# Substitution effects at the helical interface of a FAM136A minibinder

A single glutamine stood out on the surface considered here: a polar side chain set among leucines, isoleucines and valines, and a point on which several binder residues converged. The surface belongs to Protein FAM136A from Parachela, and the binder was a 70-residue minibinder. Structures and binding changes alike were computed, and no measurement has confirmed the direction of any of them.

Target sequence, FAM136A: MEAAQKKVEDAVNGMLNEIDTSHLRNLQAQSFKCCASCCDDTKKTMEDRQRCIGSCMETVAKAQDVLGHELNDFQGRIERCIMSCQDEMKDKVTDKSLSKKVTAHYEECVIQCADTNIRALSGVTKRVQTQLSKIVK

Starting minibinder sequence: MFSERELFYLRSLERNERRIERHGSEEARAEAARMARELEAALRANNPDKFIKLYVKYILFVTFNAFSPR

The predicted pose of the binder on its target:
């Protein structure tokens, strides 16, 4: 159980690192350059400068929204898979006690949920990268 | 006042809290609560890199610990 959780966590962190390298780092750099331009404009009042900076950061915020929604969707996929494992386990419990065999089957089912959804991460990565490319415009 | 992004994450935290509270062990509920406090602190501090790493850890913890037989 803990091994399956760690495996998925490591895979998702790998996806985050890939997206950072391909898109997020560059988006952040562009946002900081935009902010610097706001500061370089000596005709802006203090309030105008803060409004300018806020606008510059909107691109990074949108990127975070894309990532948050995809992570939430990914969680939902694994959750539904594990719920199916739990339902299958409940169907096998005949005397309201858990046998070692039934529990082992549940754990194997959860491991399979983890492995299946890890394989889906390449598609999730591509979808995020596509969406982030549109934000740069 | 909370931005639309902050509201999205706060609703996600509430959903996960309900999940672990309803189905999780007492130990799992306590750990999830600790993680949720760290996440809220990172959100208020506007530390997005720290926040996203904690968020991944939190949602996976809840997912794998809310449906355990024990």
């Amino acid at each position: 159980m803990e091994a399956a959780q760690k495996k998925v966590e490591d895979a998702v962190n790998g996806m985050l690192n890939e997206i950072d390298t391909s898109h997020l780092r560059n988006l952040q750099a562009q946002s900081f350059k935009c902010c610097a331009s706001c500061c370089d404009d000596t005709k802006k009042t203090m309030e105008d400068r803060q409004r300018c900076i806020g606008s510059c950061m909107e691109t990074v915020a949108k990127a975070q929204d894309v990532l948050g929604h995809e992570l939430n969707d990914f969680q939902g996929r694994i959750e539904r898979c594990i719920m199916s494992c739990q339902d299958e386990m409940k169907d096998k419990v005949t005397d309201k006690s858990l046998s070692k065999k039934v529990t082992a089957h549940y754990e194997e089912c959860v491991i399979q949920c983890a492995d299946t959804n890890i394989r889906a991460l390449s598609g999730v990565t591509k979808r995020v990268q596509t969406q982030l490319s549109k934000i740069v415009k | 006042m909370f931005s639309e992004r902050e509201l999205f994450y706060l609703r996600s935290l509430e959903r996960n809290e309900r999940r672990i509270e309803r189905h999780g062990s007492e130990e799992a509920r306590a750990e999830a609560a600790r993680m949720a406090r760290e996440l809220e602190a990172a959100l208020r501090a506007n530390n997005p890199d720290k926040f996203i790493k904690l968020y991944v850890k939190y949602i996976l913890f809840v997912t794998f610990n809310a449906f355990s037989p024990r």

The glutamine is target Q75. In the starting design it was hydrogen-bonded by binder N16 and T63 and by the backbone of I59. Around it, the target offered a greasy helical face (V8, V12, L16, L67, L71, I78, I82, V110) edged with acidic residues (E9, D65, E79). The binder met this face with its first and third helices and a C-terminal tail. Binder F64 filled the pocket lined by A4, V8, I78, I82, V110 and A114, while binder R19 paired with target E79. Below, "the parent" means the best design so far, against which each variant was compared.

## V56L, K57L and F64H

All three substitutions fell on the third helix. V56 had packed against target V12 and L71, K57 had lain along E9, and F64 had filled the pocket from A4 to A114. The variant was scored, and the computed verdict was strongly detrimental; the parent was kept. L56 held its contacts and added L16, but L57 had no steady partner, and H64 reached only Q5, with a hydrogen bond. The whole pose also shifted. A smaller, more polar ring probably suited the greasy pocket poorly, although the three effects cannot be separated.

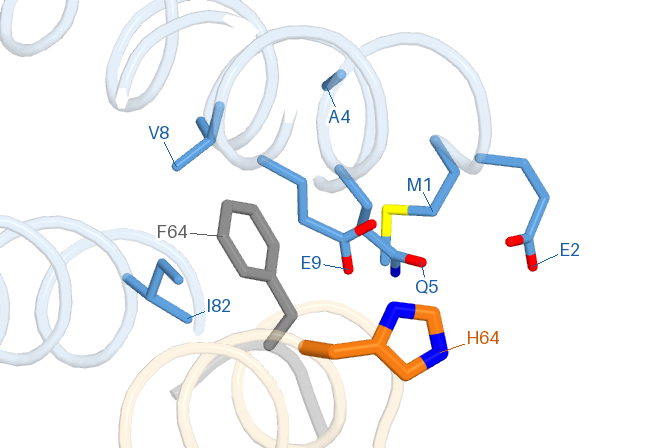
Close-up of F64H near target residues A4, Q5, V8 and I82, with the old side chain in gray, the new one in orange and the target's residues in blue. Dashes in these pictures mark polar contacts in a single prediction; only those that persist from model to model count as bonds in the text.

## Y55F and I59L

Y55 had packed on target L71. I59, one turn further along the third helix, had packed on L71 and Q75 and hydrogen-bonded to Q75 through its backbone. Predicted affinity after Y55F and I59L stood about level with that of the parent, which was retained. F55 still covered L71, and L59 kept every contact of the isoleucine. The likely reason is that both changes preserved size and greasiness, so the tyrosine hydroxyl appeared dispensable.

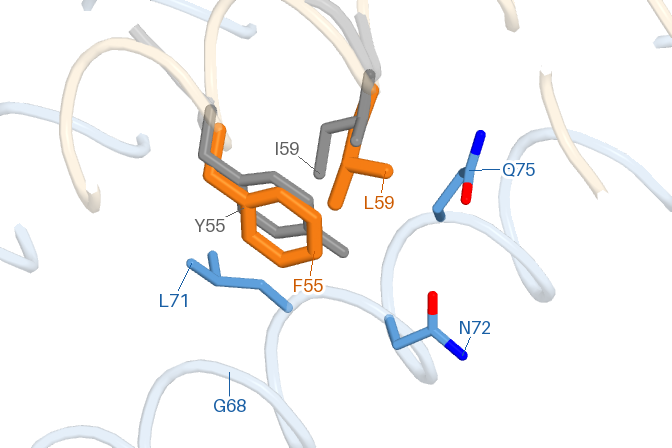
Close-up of Y55F and I59L, with target residues G68, L71, N72 and Q75.

## S12V and P48F

S12, on the first helix, had only grazed target N72, and P48, at the start of the third, had only grazed Q64. Should the binder carry S12V and P48F, its affinity for the target would be expected to rise, by a plain margin. This variant became the new parent. F48 now packed on Q64 and L67, while V12 still did little more than graze N72. Elsewhere, binder R5 gained a salt bridge with D65. The broad aromatic ring over L67 is a plausible source of the gain, but S12V was never tested apart from it.

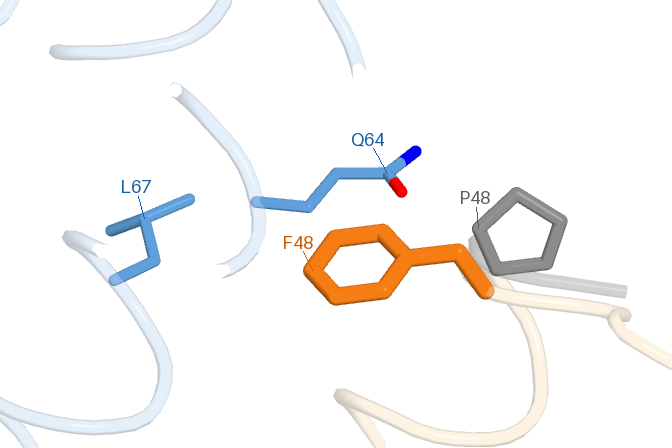
Close-up of P48F, with target residues Q64 and L67.

## R19F, F48L and L60F

R19 had packed on target E79 and formed a salt bridge with it. F48 had covered Q64 and L67, and L60 had rested on V8 and E9. Summary for R19F, F48L and L60F: predicted direction of binding, downward. The parent stood. F60 gained neighbours, adding V12, F74 and Q75, but F19 kept only its packing on E79, and L48 lost L67. Binder R15 turned to pair with E79, giving up its bond to N72. The loss of charge at position 19 may have outweighed the extra greasy contact, though the variant does not isolate it.

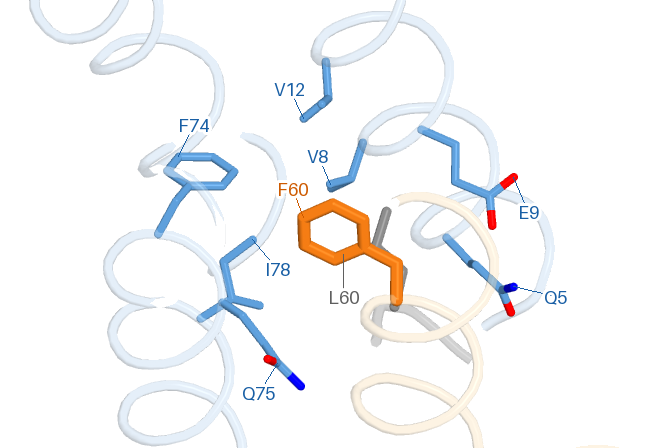
Close-up of L60F, with target residues V8, E9, V12, F74 and Q75.

## K53R and F61H

Both residues sat at the margin of the third helix's contact face: K53 had no steady target partner, and F61 only brushed Q5. If K53R and F61H were introduced, the model's expectation was essentially steady binding, and the parent did not change. R53 acquired a hydrogen bond to target N17, while H61 brushed Q5 as before. Peripheral positions such as these probably contribute little either way.

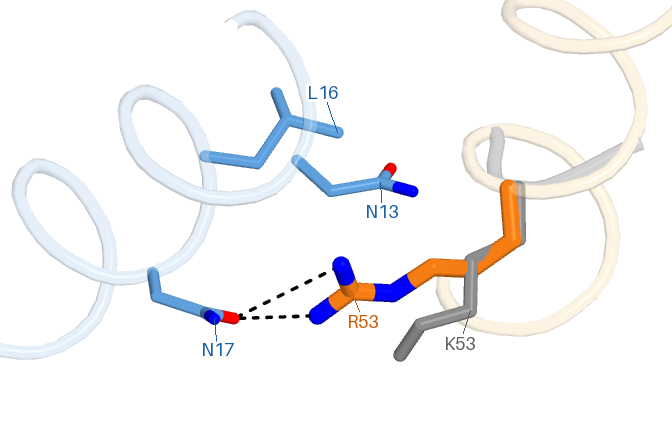
Close-up of K53R, with target residues N13, L16 and N17.

## R19I, Y55W and L60M

In the parent, R19 paired with target E79, Y55 packed on L71, and L60 rested on V8 and E9. The R19I, Y55W and L60M variant was scored, with a detrimental verdict predicted; the parent remained. M60 reached further, to Q75 and I78, yet I19 only skimmed E79 and W55 only skimmed L71. Binder V56 also lost L71. Isoleucine cannot pair with an acidic residue, and the larger indole may have fitted badly over L71; either could have contributed.

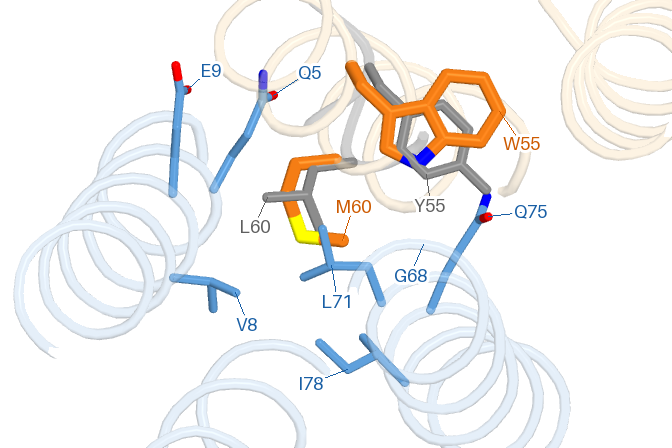
Close-up of Y55W and L60M, with target residues V8, E9, L71, Q75 and I78.

## R19K, Y55N and P69K

R19 had its salt bridge to target E79 and Y55 its packing on L71. P69, in the C-terminal tail, had packed on M89 and Y106. Predicted affinity after R19K, Y55N and P69K stood below that of the parent, which was kept. K19 preserved both the packing and the salt bridge with E79. N55, by contrast, barely met L71, and K69 found no steady partner. The damage therefore more likely arose at positions 55 and 69, where polar or charged groups replaced greasy cover.

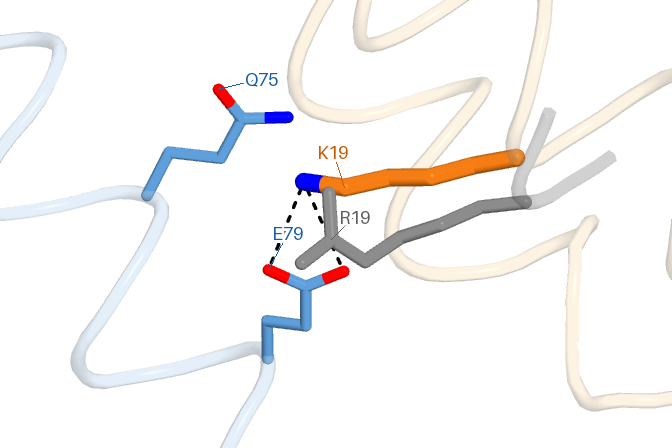
Close-up of R19K, with target residues Q75 and E79.

## Y55D and F64I

Y55 had covered target L71, and F64 had filled the pocket formed by A4, V8, I78, I82, V110 and A114. Should the binder carry Y55D and F64I, its affinity for the target would be expected to fall, and by a large margin. The parent was unchanged. D55 made no steady contact, and I64 packed on Q5 alone. The backbone bond from I59 to Q75 and the bond from N65 to Q5 were also lost. A charged group facing leucine and a side chain too small for the pocket are both credible causes.

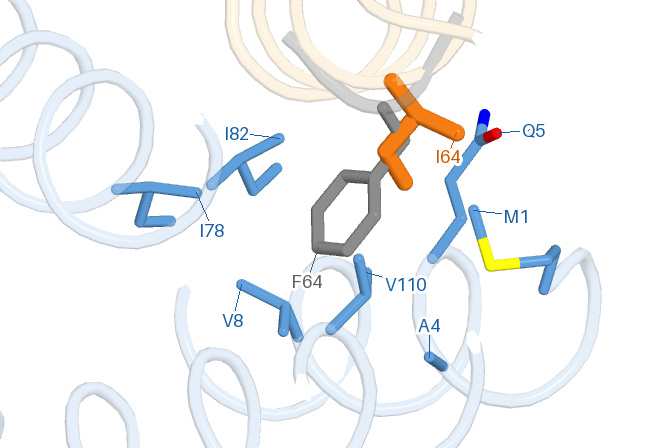
Close-up of F64I, with target residues A4, Q5, V8, I78, I82 and V110.

## V12S, R19Y and I59Y

V12 had only grazed target N72, and R19 had paired with E79. I59 had packed on L71 and Q75, with a backbone bond to the latter. Summary for V12S, R19Y and I59Y: predicted direction of binding, steeply downward. The parent was retained. Y59 gained a hydrogen bond to E79 but lost L71 and the backbone bond; Y19 merely skimmed E79 and M83; S12 still grazed N72. Binder N16 also let go of Q75. The bulkier tyrosine at 59 probably disturbed the packing around Q75, with the lost charge at 19 a second candidate.

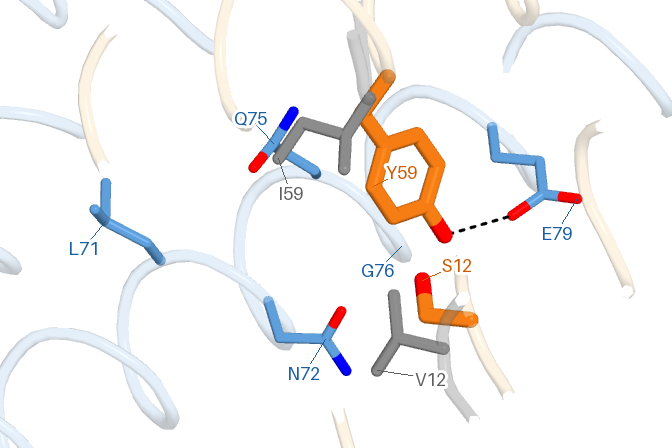
Close-up of V12S and I59Y, with target residues L71, N72, Q75 and E79.

## R5G and F64V

R5, near the start of the first helix, had packed on target A61, hydrogen-bonded to Q64 and the backbone of A61, and formed a salt bridge with D65. F64 again occupied its greasy pocket. If R5G and F64V were introduced, looser binding was the computed expectation, and the parent stood. G5 only touched the edge of D65, and V64 packed on M1 and Q5 instead of the pocket's deeper residues. Binder Y9 gained bonds to the backbones of Q64 and G68, without rescuing the variant. Valine was probably too small for the space phenylalanine had filled.

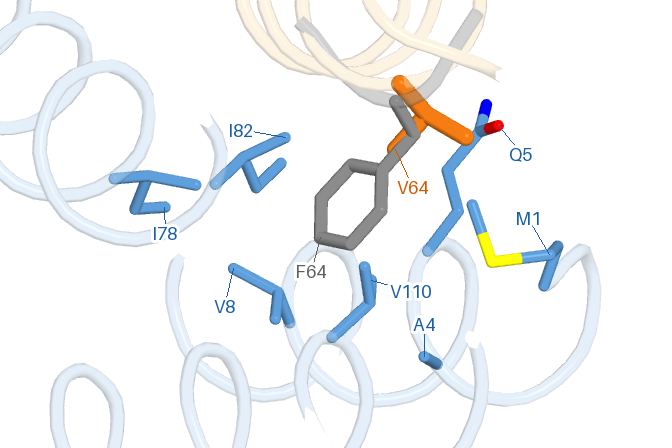
Close-up of F64V, with target residues M1, A4, Q5, V8, I78, I82 and V110.

## Y55N, L60T and F61L

Y55 had packed on target L71 and L60 on V8 and E9, while F61 had only brushed Q5. The Y55N, L60T and F61L variant was scored, and the predicted verdict was detrimental; the parent was kept. N55 had no steady contact, whereas T60 still touched V8 and E9, and L61 still brushed Q5. Binder V56 and I59 both lost L71. Polar asparagine was a poor replacement for a ring over leucine, which may explain much of the fall.

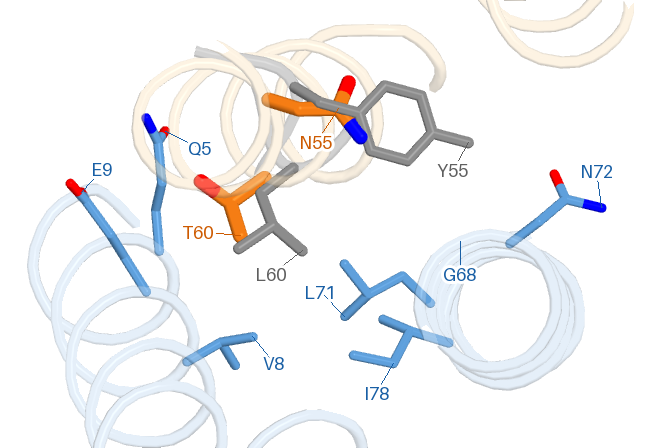
Close-up of Y55N and L60T, with target residues V8, E9, G68, L71 and N72.

## F64S, F67K and P69S

F64 had filled its pocket. F67, in the tail, had packed on target E79, I82, M83 and Q86, with backbone bonds to Q86 and Y106, and P69 had covered M89 and Y106. Predicted affinity after F64S, F67K and P69S stood far below that of the parent, which was unchanged. S64 touched only M1, K67 merely grazed Q86 and Y106, and S69 strayed to the edge of K90. Three greasy side chains had given way to polar or charged ones, a likely common cause.

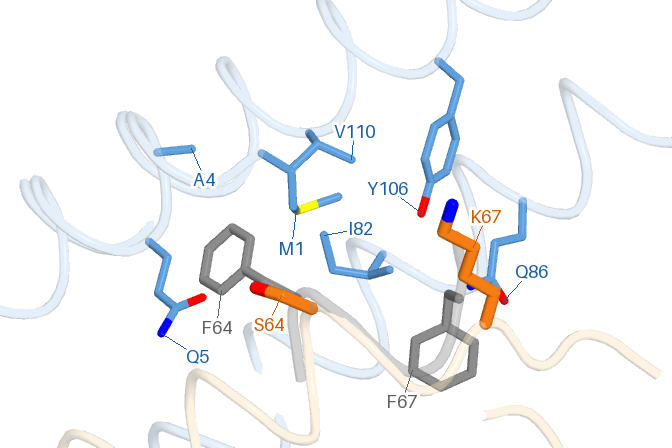
Close-up of F64S and F67K, with target residues A4, I82, Q86, Y106 and V110.

## Y9V and I52V

Y9 had packed on target G68 from the first helix, and I52 on L16 and L71 from the third. Should the binder carry Y9V and I52V, its affinity for the target would be expected to fall. The parent was retained. V9 had no steady contact, and V52 kept L16 but lost L71. Both replacements were smaller, which probably left surface uncovered; their shares cannot be divided.

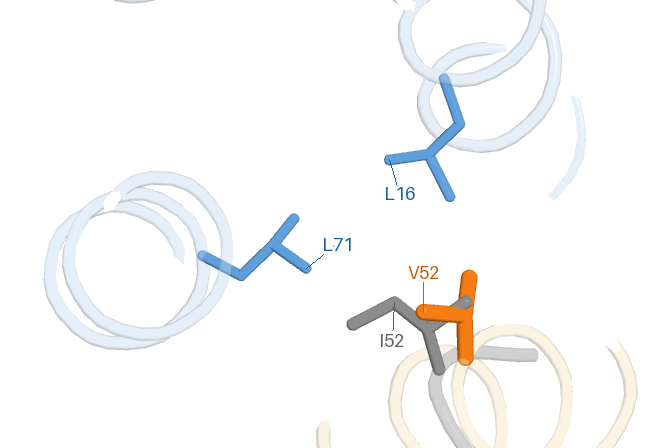
Close-up of I52V, with target residues L16 and L71.

## N16Y, I52Y and F61N

N16 had hydrogen-bonded to target Q75, I52 had packed on L16 and L71, and F61 had brushed Q5. Summary for N16Y, I52Y and F61N: predicted direction of binding, sharply downward. The parent stood. The new contacts do not readily explain this. Y16 kept its bond to Q75 and packed on it, and Y52 touched L16, L67 and L71 while bonding to the backbone of Q64; N61 still brushed Q5. However, I59 lost both L71 and its backbone bond to Q75, so the added bulk may have disturbed its neighbours.

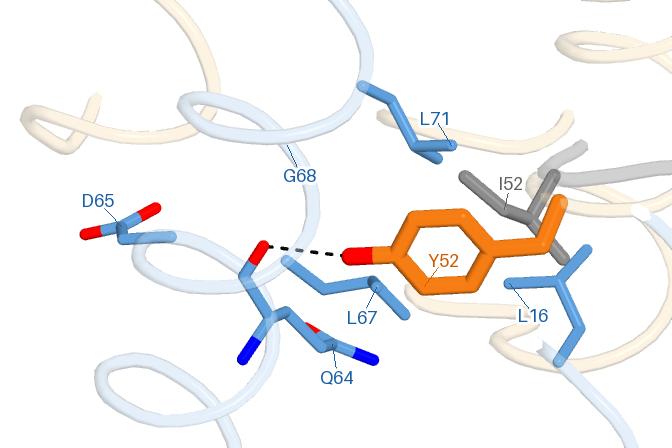
Close-up of I52Y, with target residues L16, Q64, L67, G68 and L71.

## I52M, T63Y and P69W

I52 had packed on target L16 and L71. T63 had hydrogen-bonded to Q75 and packed on I78 and E79, and P69 had covered M89 and Y106. If I52M, T63Y and P69W were introduced, much looser binding was the computed expectation, and the parent was kept. The predicted structure was too uncertain for any new contact to be read from it. Tyrosine and tryptophan are far larger than threonine and proline, so crowding is possible, but no one substitution can be blamed.

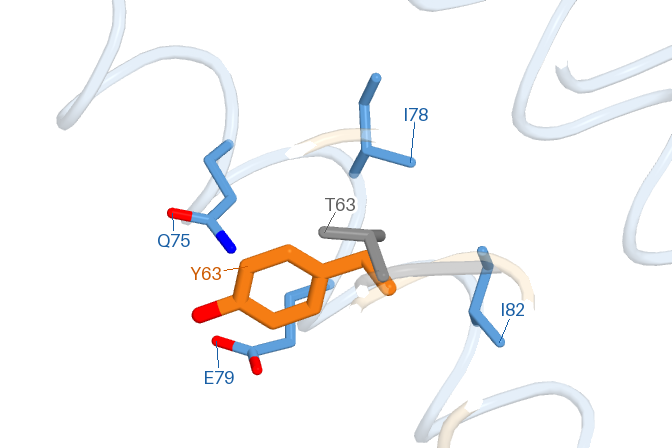
Close-up of T63Y, laid onto the earlier design's pose, with target residues Q75, I78, E79 and I82.

## F48W, Y55R and P69I

F48 had packed on target Q64 and L67, Y55 on L71, and P69 on M89 and Y106. The F48W, Y55R and P69I variant was scored, and the verdict was again a prediction: detrimental. The parent did not change. W48 kept Q64 but lost L67, and I69 exchanged Y106 for L98. R55 formed hydrogen bonds to N72 and the backbone of G68, yet no longer covered L71. New polar bonds probably did not repay the greasy contact given up.

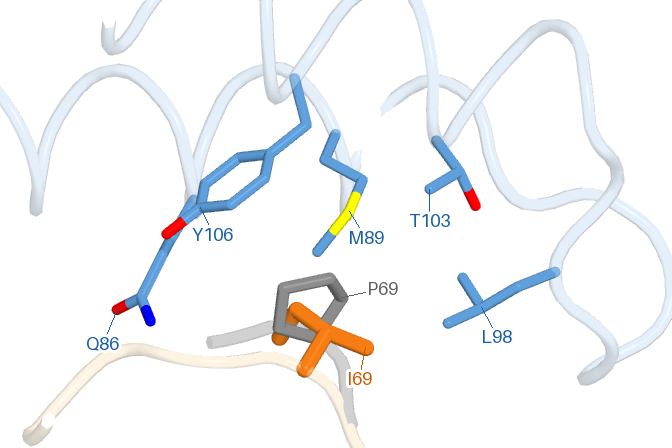
Close-up of P69I, with target residues Q86, M89, L98 and Y106.

## R5P, Y55F and F67H

R5 had made its bonds to target A61 and Q64 and its salt bridge with D65. Y55 had packed on L71, and F67 on E79, I82, M83 and Q86, with backbone bonds to Q86 and Y106. Predicted affinity after R5P, Y55F and F67H stood plainly above that of the parent, and this variant took its place. P5 packed on A61, Q64 and D65, F55 still covered L71, and H67 kept I82, M83 and both backbone bonds. Binder Y9 gained bonds to the backbones of Q64 and G68. The direct contacts at 5 and 67 did not increase, so they do not fully explain the gain; the freed Y9 bonds may have helped.

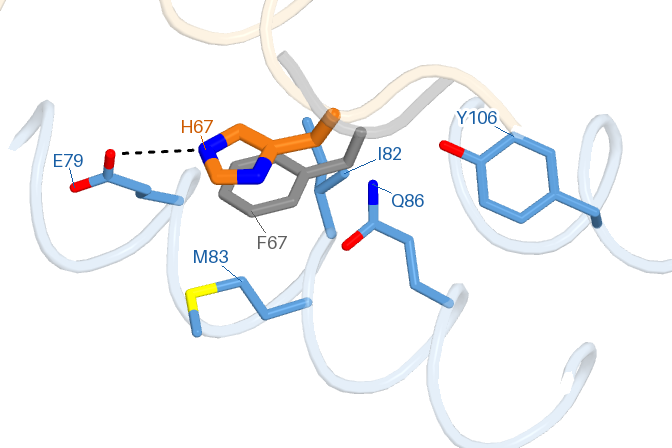
Close-up of F67H, with target residues E79, I82, M83, Q86 and Y106.

## R19K and K53R

R19 had its salt bridge with target E79, and K53 only grazed N13. Should the binder carry R19K and K53R, its affinity for the target would be expected to hold about steady; the parent was retained. K19 reproduced the packing and salt bridge with E79, and R53 hydrogen-bonded to N17. Positive charge was preserved at both positions, the probable reason for so little change.

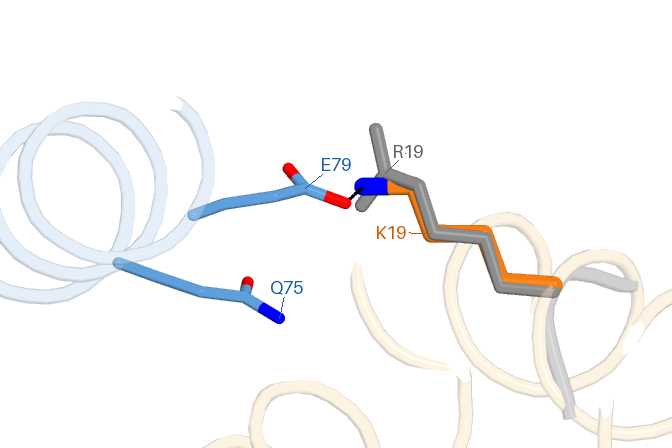
Close-up of R19K, with target residues Q75 and E79.

## V12Q and K57R

V12 had packed on target N72, and K57 on E9. Summary for V12Q and K57R: predicted direction of binding, none to speak of. The parent was kept. Q12 only grazed N72, while R57 stayed on E9 and added a salt bridge. A small loss and a small gain may have offset each other, though the variant cannot show this.

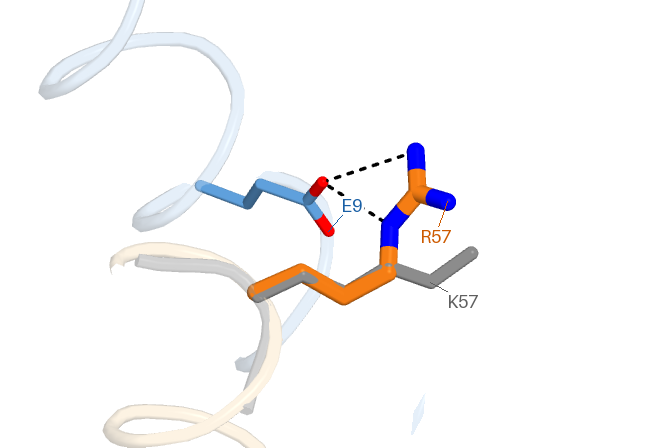
Close-up of K57R, with target residue E9.

## The resulting design

The best design overall was the R5P, Y55F and F67H variant, which also carried S12V and P48F. It was predicted to bind far better than the starting design, with a confidently modelled interface.

Final minibinder sequence: MFSEPELFYLRVLERNERRIERHGSEEARAEAARMARELEAALRANNFDKFIKLFVKYILFVTFNAHSPR

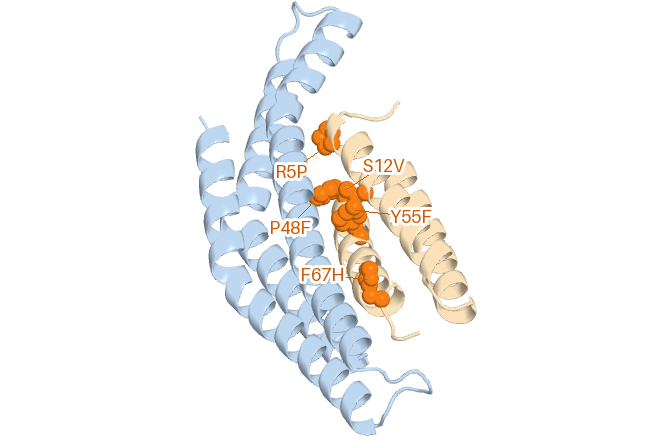
The whole final complex, with the target in pale blue, the binder in pale orange and the side chains that differ from the start as orange spheres.

## What this target wants from a binder

The predictions favored a greasy core on the binder's third helix. Position 64 called for phenylalanine in the pocket of V8, I78, I82 and V110: histidine, isoleucine, valine and serine all appeared in weaker variants, always with other changes. Position 52 favored isoleucine over L16 and L71, since valine, methionine and tyrosine each accompanied a fall. At 55, phenylalanine or tyrosine suited L71, whereas asparagine, aspartate, arginine and tryptophan came only with losses. Phenylalanine at 48 was favored over leucine or tryptophan, and leucine at 60 over threonine, methionine or phenylalanine, with the same caution about combined changes.

At the acidic edge, position 19 wanted a positive charge facing E79. Lysine served about as well as arginine, while phenylalanine, isoleucine and tyrosine appeared only in weaker variants. Lysine or arginine likewise suited position 57, opposite E9. Around Q75, the predictions favored keeping N16, T63 and a compact aliphatic residue at 59; tyrosine at any of the three came with a large loss.

In the tail, proline at 69 was favored over every replacement tried, and histidine at 67 was accepted with its backbone bonds intact. Proline at 5 was part of the best design, though its own share is unknown. Positions 53 and 61 offered little leverage. Above all, the predictions advised against polar or undersized side chains in the greasy pocket, loss of charge opposite E79, and the assumption that more contacts mean tighter binding.